The starting design is an 81-residue minibinder that sets three helices against a peptidase C39 domain-containing protein from Vibrio. All structures and outcomes here are computed predictions; nothing has been measured in an assay.

Target: MNRVVQRKYAQGDCGVACIAMVTGFTYERVEEAFYQHNLVVDGQYYTFHKDLIKVLDTLGFAAERKRFCSWSNVRTPSIVKVNVRPGNYWHWVVKASDRVIFDPNPSAPSVINHYRGRKGAGQYLLISPKP

Starting design: MPPRLSRAQLRKRLLIISFRAVVAAQSPGGRPADPADVAEYQRLSEEFFRRYGVDATDSVEEQAREYGPDAARVLRELEAQ

The binder gathers around the target loop running from Val84 to Trp90. Binder Ile17, Ala21, Val38 and Tyr41 surround target Pro86, while binder Ser18 hydrogen-bonds to the backbone of target Gly87. The third helix lies across target Phe48 and Asn88. Binder Glu46, Asp55 and Glu62 form salt bridges with target Lys119, Lys81 and Lys50, respectively. This is the first working design, and a variant replaces it only by scoring higher.

## Trial 1: Positions 61 and 65

What does p.Glu61Arg/p.Arg65Lys do? Binder Glu61 hydrogen-bonds to target Gly87 and Asn88, and binder Arg65 rests against target Tyr46, Phe48 and Asn88.

Predicted affinity falls sharply, and the model cannot place the binder reliably. A long, positive residue at 61 may fit poorly beside the loop, or lysine may not replace arginine's flat tip.

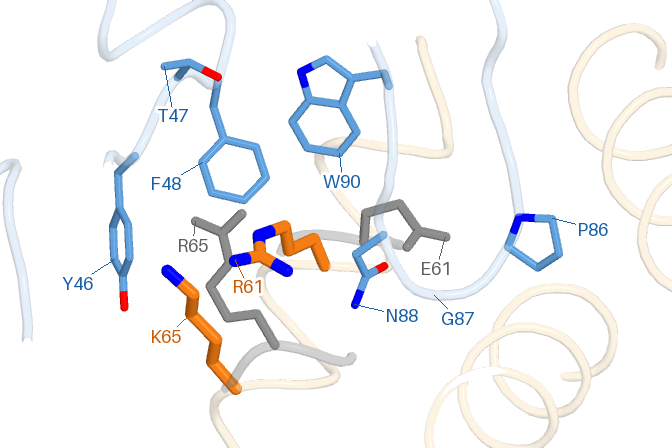
The p.Glu61Arg/p.Arg65Lys sites, with old side chains gray, new ones orange and target residues, including Phe48, Asn88 and Trp90, blue. The close-ups each come from a single predicted structure, whose polar contacts are dashed; some don't hold up in repeat predictions, and the text doesn't count them.

## Trial 2: Two methionines

How does p.Tyr41Met/p.Glu61Met fare? Binder Tyr41 leans on target Arg85 and Pro86, while binder Glu61 meets the same loop farther along.

The pair scores far below the working design, with no dependable binding position. Losing the ring at 41 and putting a long nonpolar chain at 61 are both plausible causes.

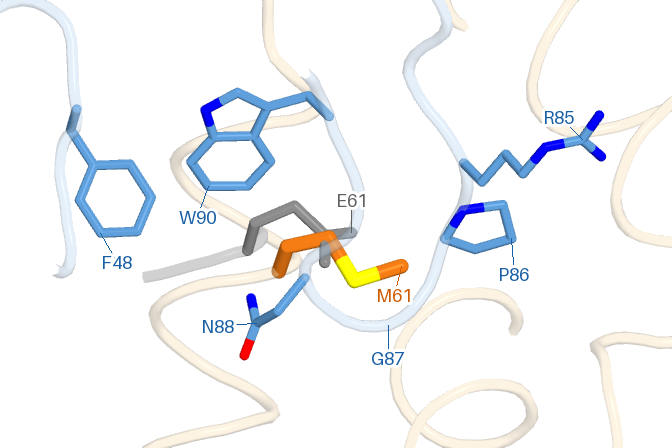
The p.Glu61Met mutation, overlaid on the earlier pose, near target Pro86, Asn88 and Trp90.

## Trial 3: A longer acid

Does p.Asp58Glu make a difference? Binder Asp58 only grazes target Phe48, His49, Arg65 and Lys81.

The prediction is essentially unchanged, so Asp58 stays. Glutamate's extra carbon lets it form a salt bridge with target Arg65, but this apparently adds little here.

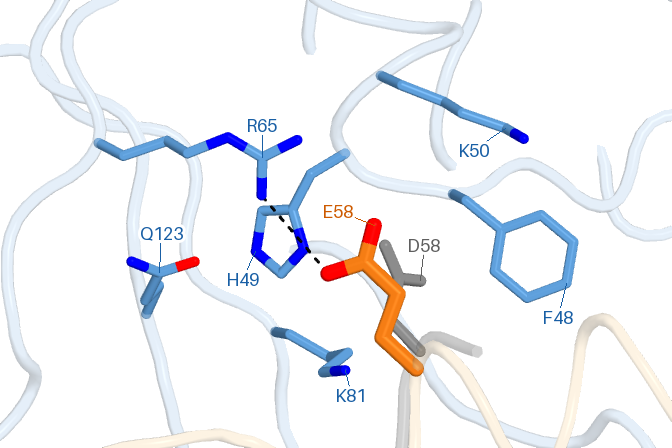
The p.Asp58Glu mutation among target Phe48, His49, Arg65 and Lys81.

## Trial 4: Glutamate and proline

What about p.Asp58Glu/p.Arg65Pro? This alters the lightly engaged Asp58 together with the binder arginine that covers target Phe48 and Asn88.

The predicted effect is strongly negative, and the binder's placement becomes uncertain. Since Glu58 alone is neutral, proline is the likely cause: it removes arginine's reach and cannot donate a helical backbone hydrogen bond.

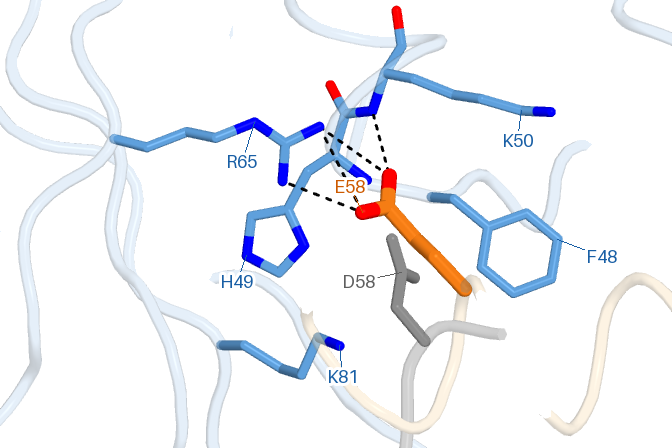
The p.Asp58Glu mutation beside target Phe48, Lys50 and Arg65.

## Trial 5: Position 25

What happens with p.Ala25Gln, at a first-helix position with no consistent target contact?

It scores level with the working design and is not kept. Binder Gln25 hydrogen-bonds to the backbone of target Gly87 and touches target Tyr89, perhaps gaining only enough to offset immobilizing a flexible side chain.

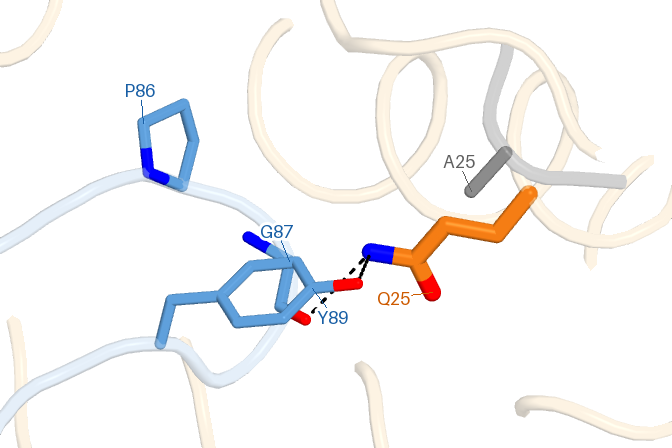
The p.Ala25Gln mutation near target Pro86, Gly87 and Tyr89.

## Trial 6: Two aromatic rings

How does the model respond to p.Tyr41Lys/p.Phe49Ile? Binder Tyr41 contacts target Arg85 and Pro86, and binder Phe49 lies against target Arg67 and Gly122.

By the model, this variant is far less likely to bind, and no convincing complex emerges. Lysine near target Arg85 may be repelled, though the branched isoleucine could also contribute.

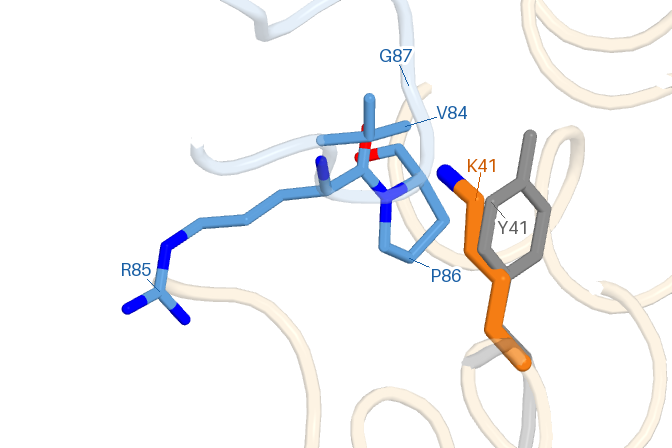
The p.Tyr41Lys mutation, overlaid on the earlier pose, beside target Val84, Arg85 and Pro86.

## Trial 7: Positions 49 and 58

What comes of p.Phe49Met/p.Asp58Glu? Binder Phe49 covers target Arg67 and Gly122, while binder Asp58 just brushes the patch around target Phe48.

Predicted affinity rises, and both mutations enter the working design. Binder Met49 keeps the ring's partners and adds target Gln123. Binder Glu58 pairs with target Arg65 and hydrogen-bonds to target His49 and the Lys50 backbone. Because Glu58 alone is neutral, flexible methionine seems to make the difference, possibly by letting the glutamate settle closer.

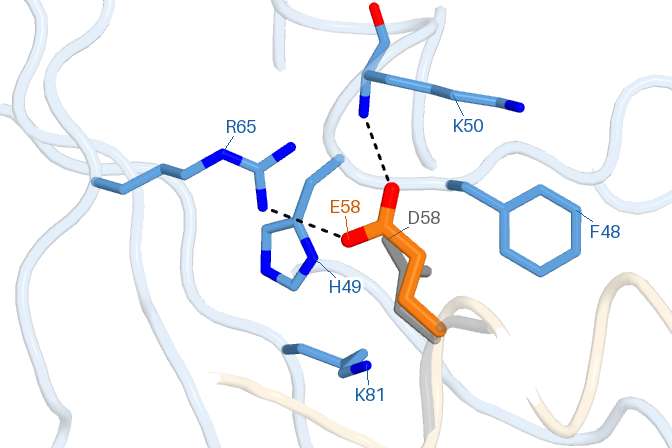
The p.Asp58Glu mutation with target Phe48, His49, Lys50 and Arg65.

## Trial 8: Two alanines

Does p.Ala8Glu/p.Ala64Val matter? Binder Ala8 has no lasting target contact, and binder Ala64 only skims target Asn88.

The pair is expected to help, and both mutations carry forward. Neither new residue gains a partner, although binder Ser18 now touches target Pro86. The contacts do not explain the improvement.

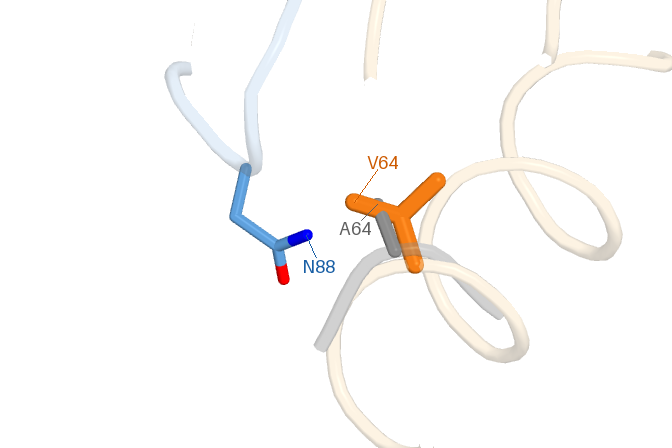
The p.Ala64Val mutation next to target Asn88.

## Trial 9: Position 19

What is the effect of p.Phe19Leu, given that binder Phe19 makes no regular contact with the target?

It scores below the working design and is dropped. Leucine also stays off the interface, while binder Val22 gains contact with target Gly87 and binder Ser18 loses target Pro86. The ring may help position the first helix.

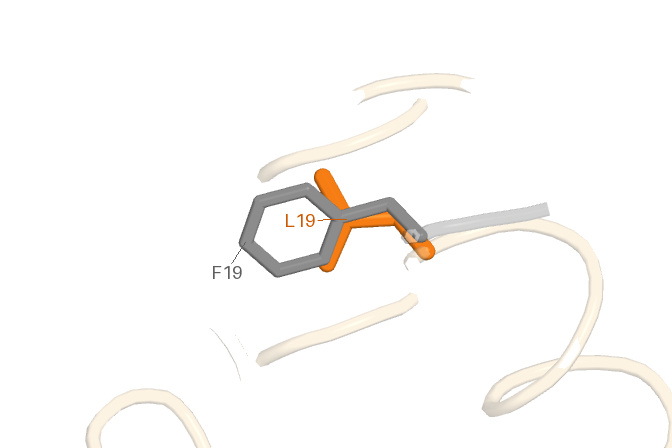
The p.Phe19Leu mutation, with no target residue near enough to draw.

## Trial 10: Two shorter side chains

Where does p.Gln42Thr/p.Val64Ala lead? Binder Gln42 now hydrogen-bonds to target Lys119 and the Val84 backbone, and binder Val64 grazes target Asn88.

The predicted effect is negative. Binder Thr42 loses those bonds, and Ala64 has no persistent target contact. Threonine is probably too short, but undoing the valine may also cost something.

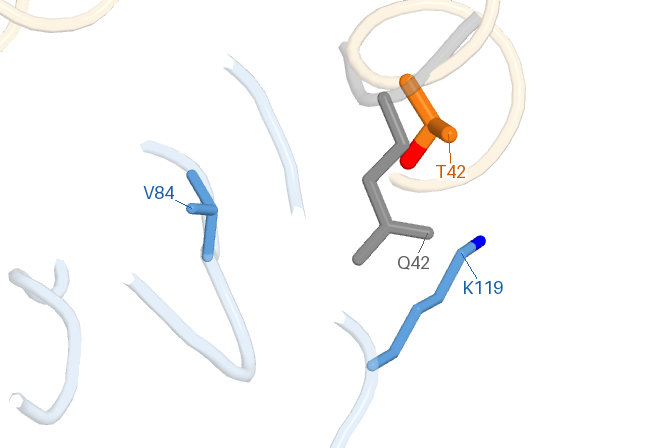
The p.Gln42Thr mutation near target Val84 and Lys119.

## Trial 11: Two larger side chains

And p.Gln42Arg/p.Met49Tyr? Binder Gln42 links target Val84 and Lys119, while binder Met49 sits against target Arg67, Gly122 and Gln123.

Predicted affinity holds about steady, so the working design stands. Binder Arg42 keeps the Val84 backbone bond but approaches the target's positive Arg85 and Lys119. Binder Tyr49 retains methionine's contacts and hydrogen-bonds to target Gln123, possibly offsetting that repulsion.

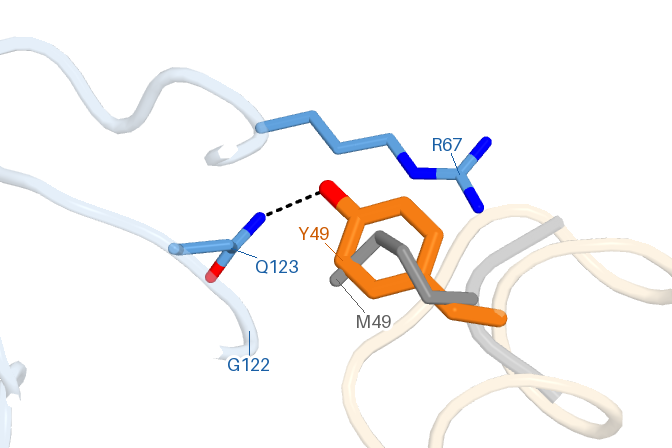
The p.Met49Tyr mutation against target Arg67, Gly122 and Gln123.

## Trial 12: Positions 18 and 58

What follows from p.Ser18Phe/p.Glu58Thr? Binder Ser18 meets target Pro86 and Gly87, and binder Glu58 engages target Phe48, His49, Lys50 and Arg65.

The pair is expected to hurt badly. The binder adopts a different pose, with its Phe18 against target Tyr9 and Ser107 and its Thr58 hydrogen-bonded to target Arg85. Crowding at 18, the lost acid at 58, or both may disfavor the original fit.

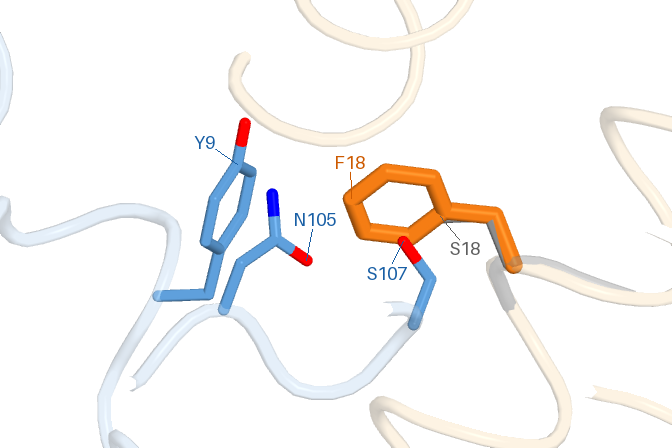
The p.Ser18Phe mutation near target Tyr9, Asn105 and Ser107, with the old binder overlaid on the new pose.

## Trial 13: Positions 62 and 65

How does p.Glu62Gly/p.Arg65Ile compare? Both original binder residues touch target Phe48. Glu62 also pairs with target Lys50, and binder Arg65 hydrogen-bonds to target Tyr46 and Asn88.

Predicted affinity falls steeply. Binder Ile65 still touches target Phe48 and Asn88, but both positions lose their polar bonds. That loss probably matters, and glycine may also loosen the helix here.

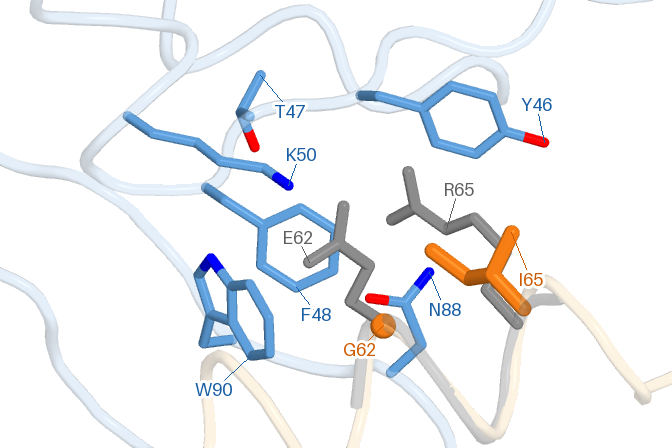
The p.Glu62Gly/p.Arg65Ile sites facing target Tyr46, Phe48, Lys50 and Asn88.

## Trial 14: Two hydrophobic replacements

What does the model make of p.Ser18Val/p.Glu62Phe? Binder Ser18 hydrogen-bonds to target Gly87, and binder Glu62 balances the charge of target Lys50.

The variant scores far below the working design and has no trustworthy placement. Neither new side chain can make those polar interactions, a likely explanation, though their separate effects are unknown.

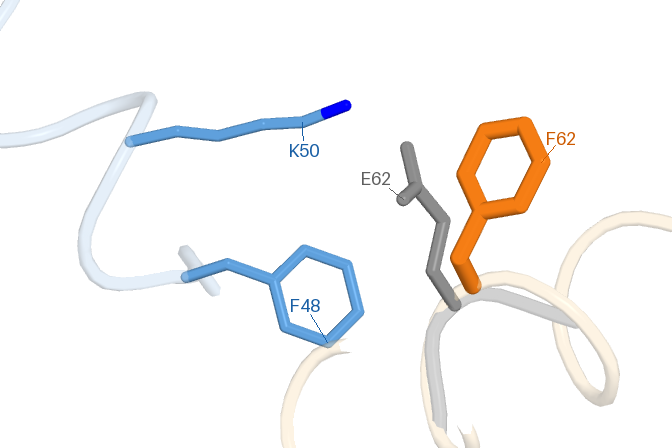
The p.Glu62Phe mutation, overlaid on the earlier pose, beside target Phe48 and Lys50.

## Trial 15: Position 38

How does p.Val38Lys play out, where binder Val38 nestles against target Arg85 and Pro86?

By the model, binding becomes much less likely. Lysine still touches target Pro86 but brings positive charge close to target Arg85. Repulsion probably shifts the binder, which also loses contacts with target Val84 and Gln123.

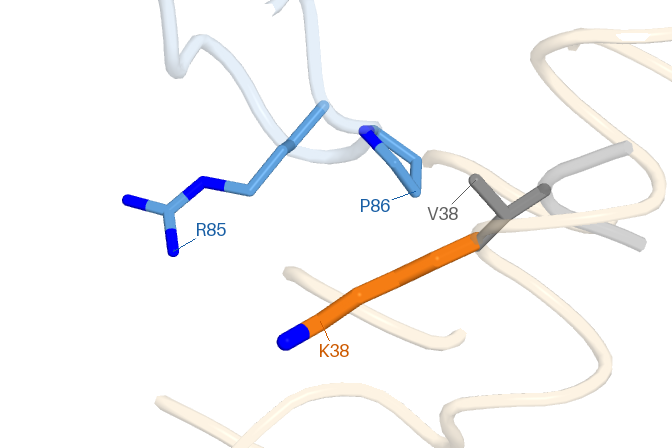
The p.Val38Lys mutation beside target Arg85 and Pro86.

## Trial 16: Glycine at 61

What does p.Glu61Gly change? Binder Glu61 touches target Phe48 and Trp90 and hydrogen-bonds to target Gly87 and Asn88.

The predicted effect is positive, and glycine joins the working design. Its backbone keeps the bond to target Asn88. Binder Val64 now rests on that asparagine, binder Glu62 presses against target Lys50, and binder Arg65 forms a salt bridge with target Asp51. Removing bulk may let the helix sit closer, which would also fit the poor predictions for the pairs containing Arg61 or Met61.

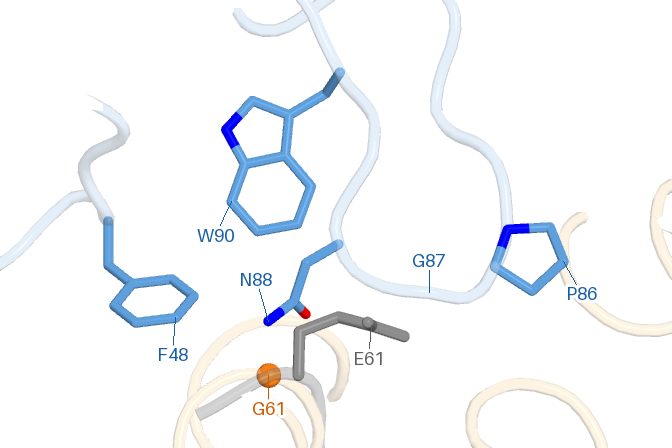
The p.Glu61Gly mutation among target Phe48, Gly87, Asn88 and Trp90.

## What the predictions favor

The best design carries p.Ala8Glu/p.Phe49Met/p.Asp58Glu/p.Glu61Gly/p.Ala64Val, and its predicted affinity is far above that of the start.

Final design: MPPRLSREQLRKRLLIISFRAVVAAQSPGGRPADPADVAEYQRLSEEFMRRYGVDATESVGEQVREYGPDAARVLRELEAQ

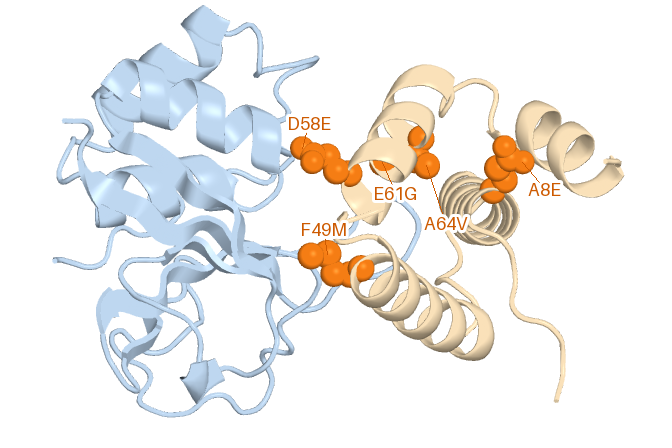
The final complex, with the target pale blue, the binder pale orange and side chains that differ from the start as orange spheres.

The predictions favor an uncharged cradle for target Pro86, built from binder Ile17, Ala21, Val38 and Tyr41. Beside it, the binder's small Ser18 and longer Gln42 offer hydrogen bonds to the target loop's backbone. Methionine suits binder position 49, against target Arg67, Gly122 and Gln123, though tyrosine also appears tolerated.

Acids at binder positions 55, 58 and 62 complement target Lys81, Arg65 and Lys50. The third helix does best with glycine at 61, where a backbone bond to target Asn88 seems sufficient, and arginine at 65, which reaches target Phe48 and Asp51.

The clearest things to avoid in the binder are lysine at 38, proline at 65 and leucine in place of Phe19. Paired mutations also suggest caution with nonpolar bulk at 18, losing the ring at 41, shortening 42 or removing the acids at 58 and 62. Additional contacts do not always raise predicted affinity: this target seems to favor matched charges and enough room around its loop.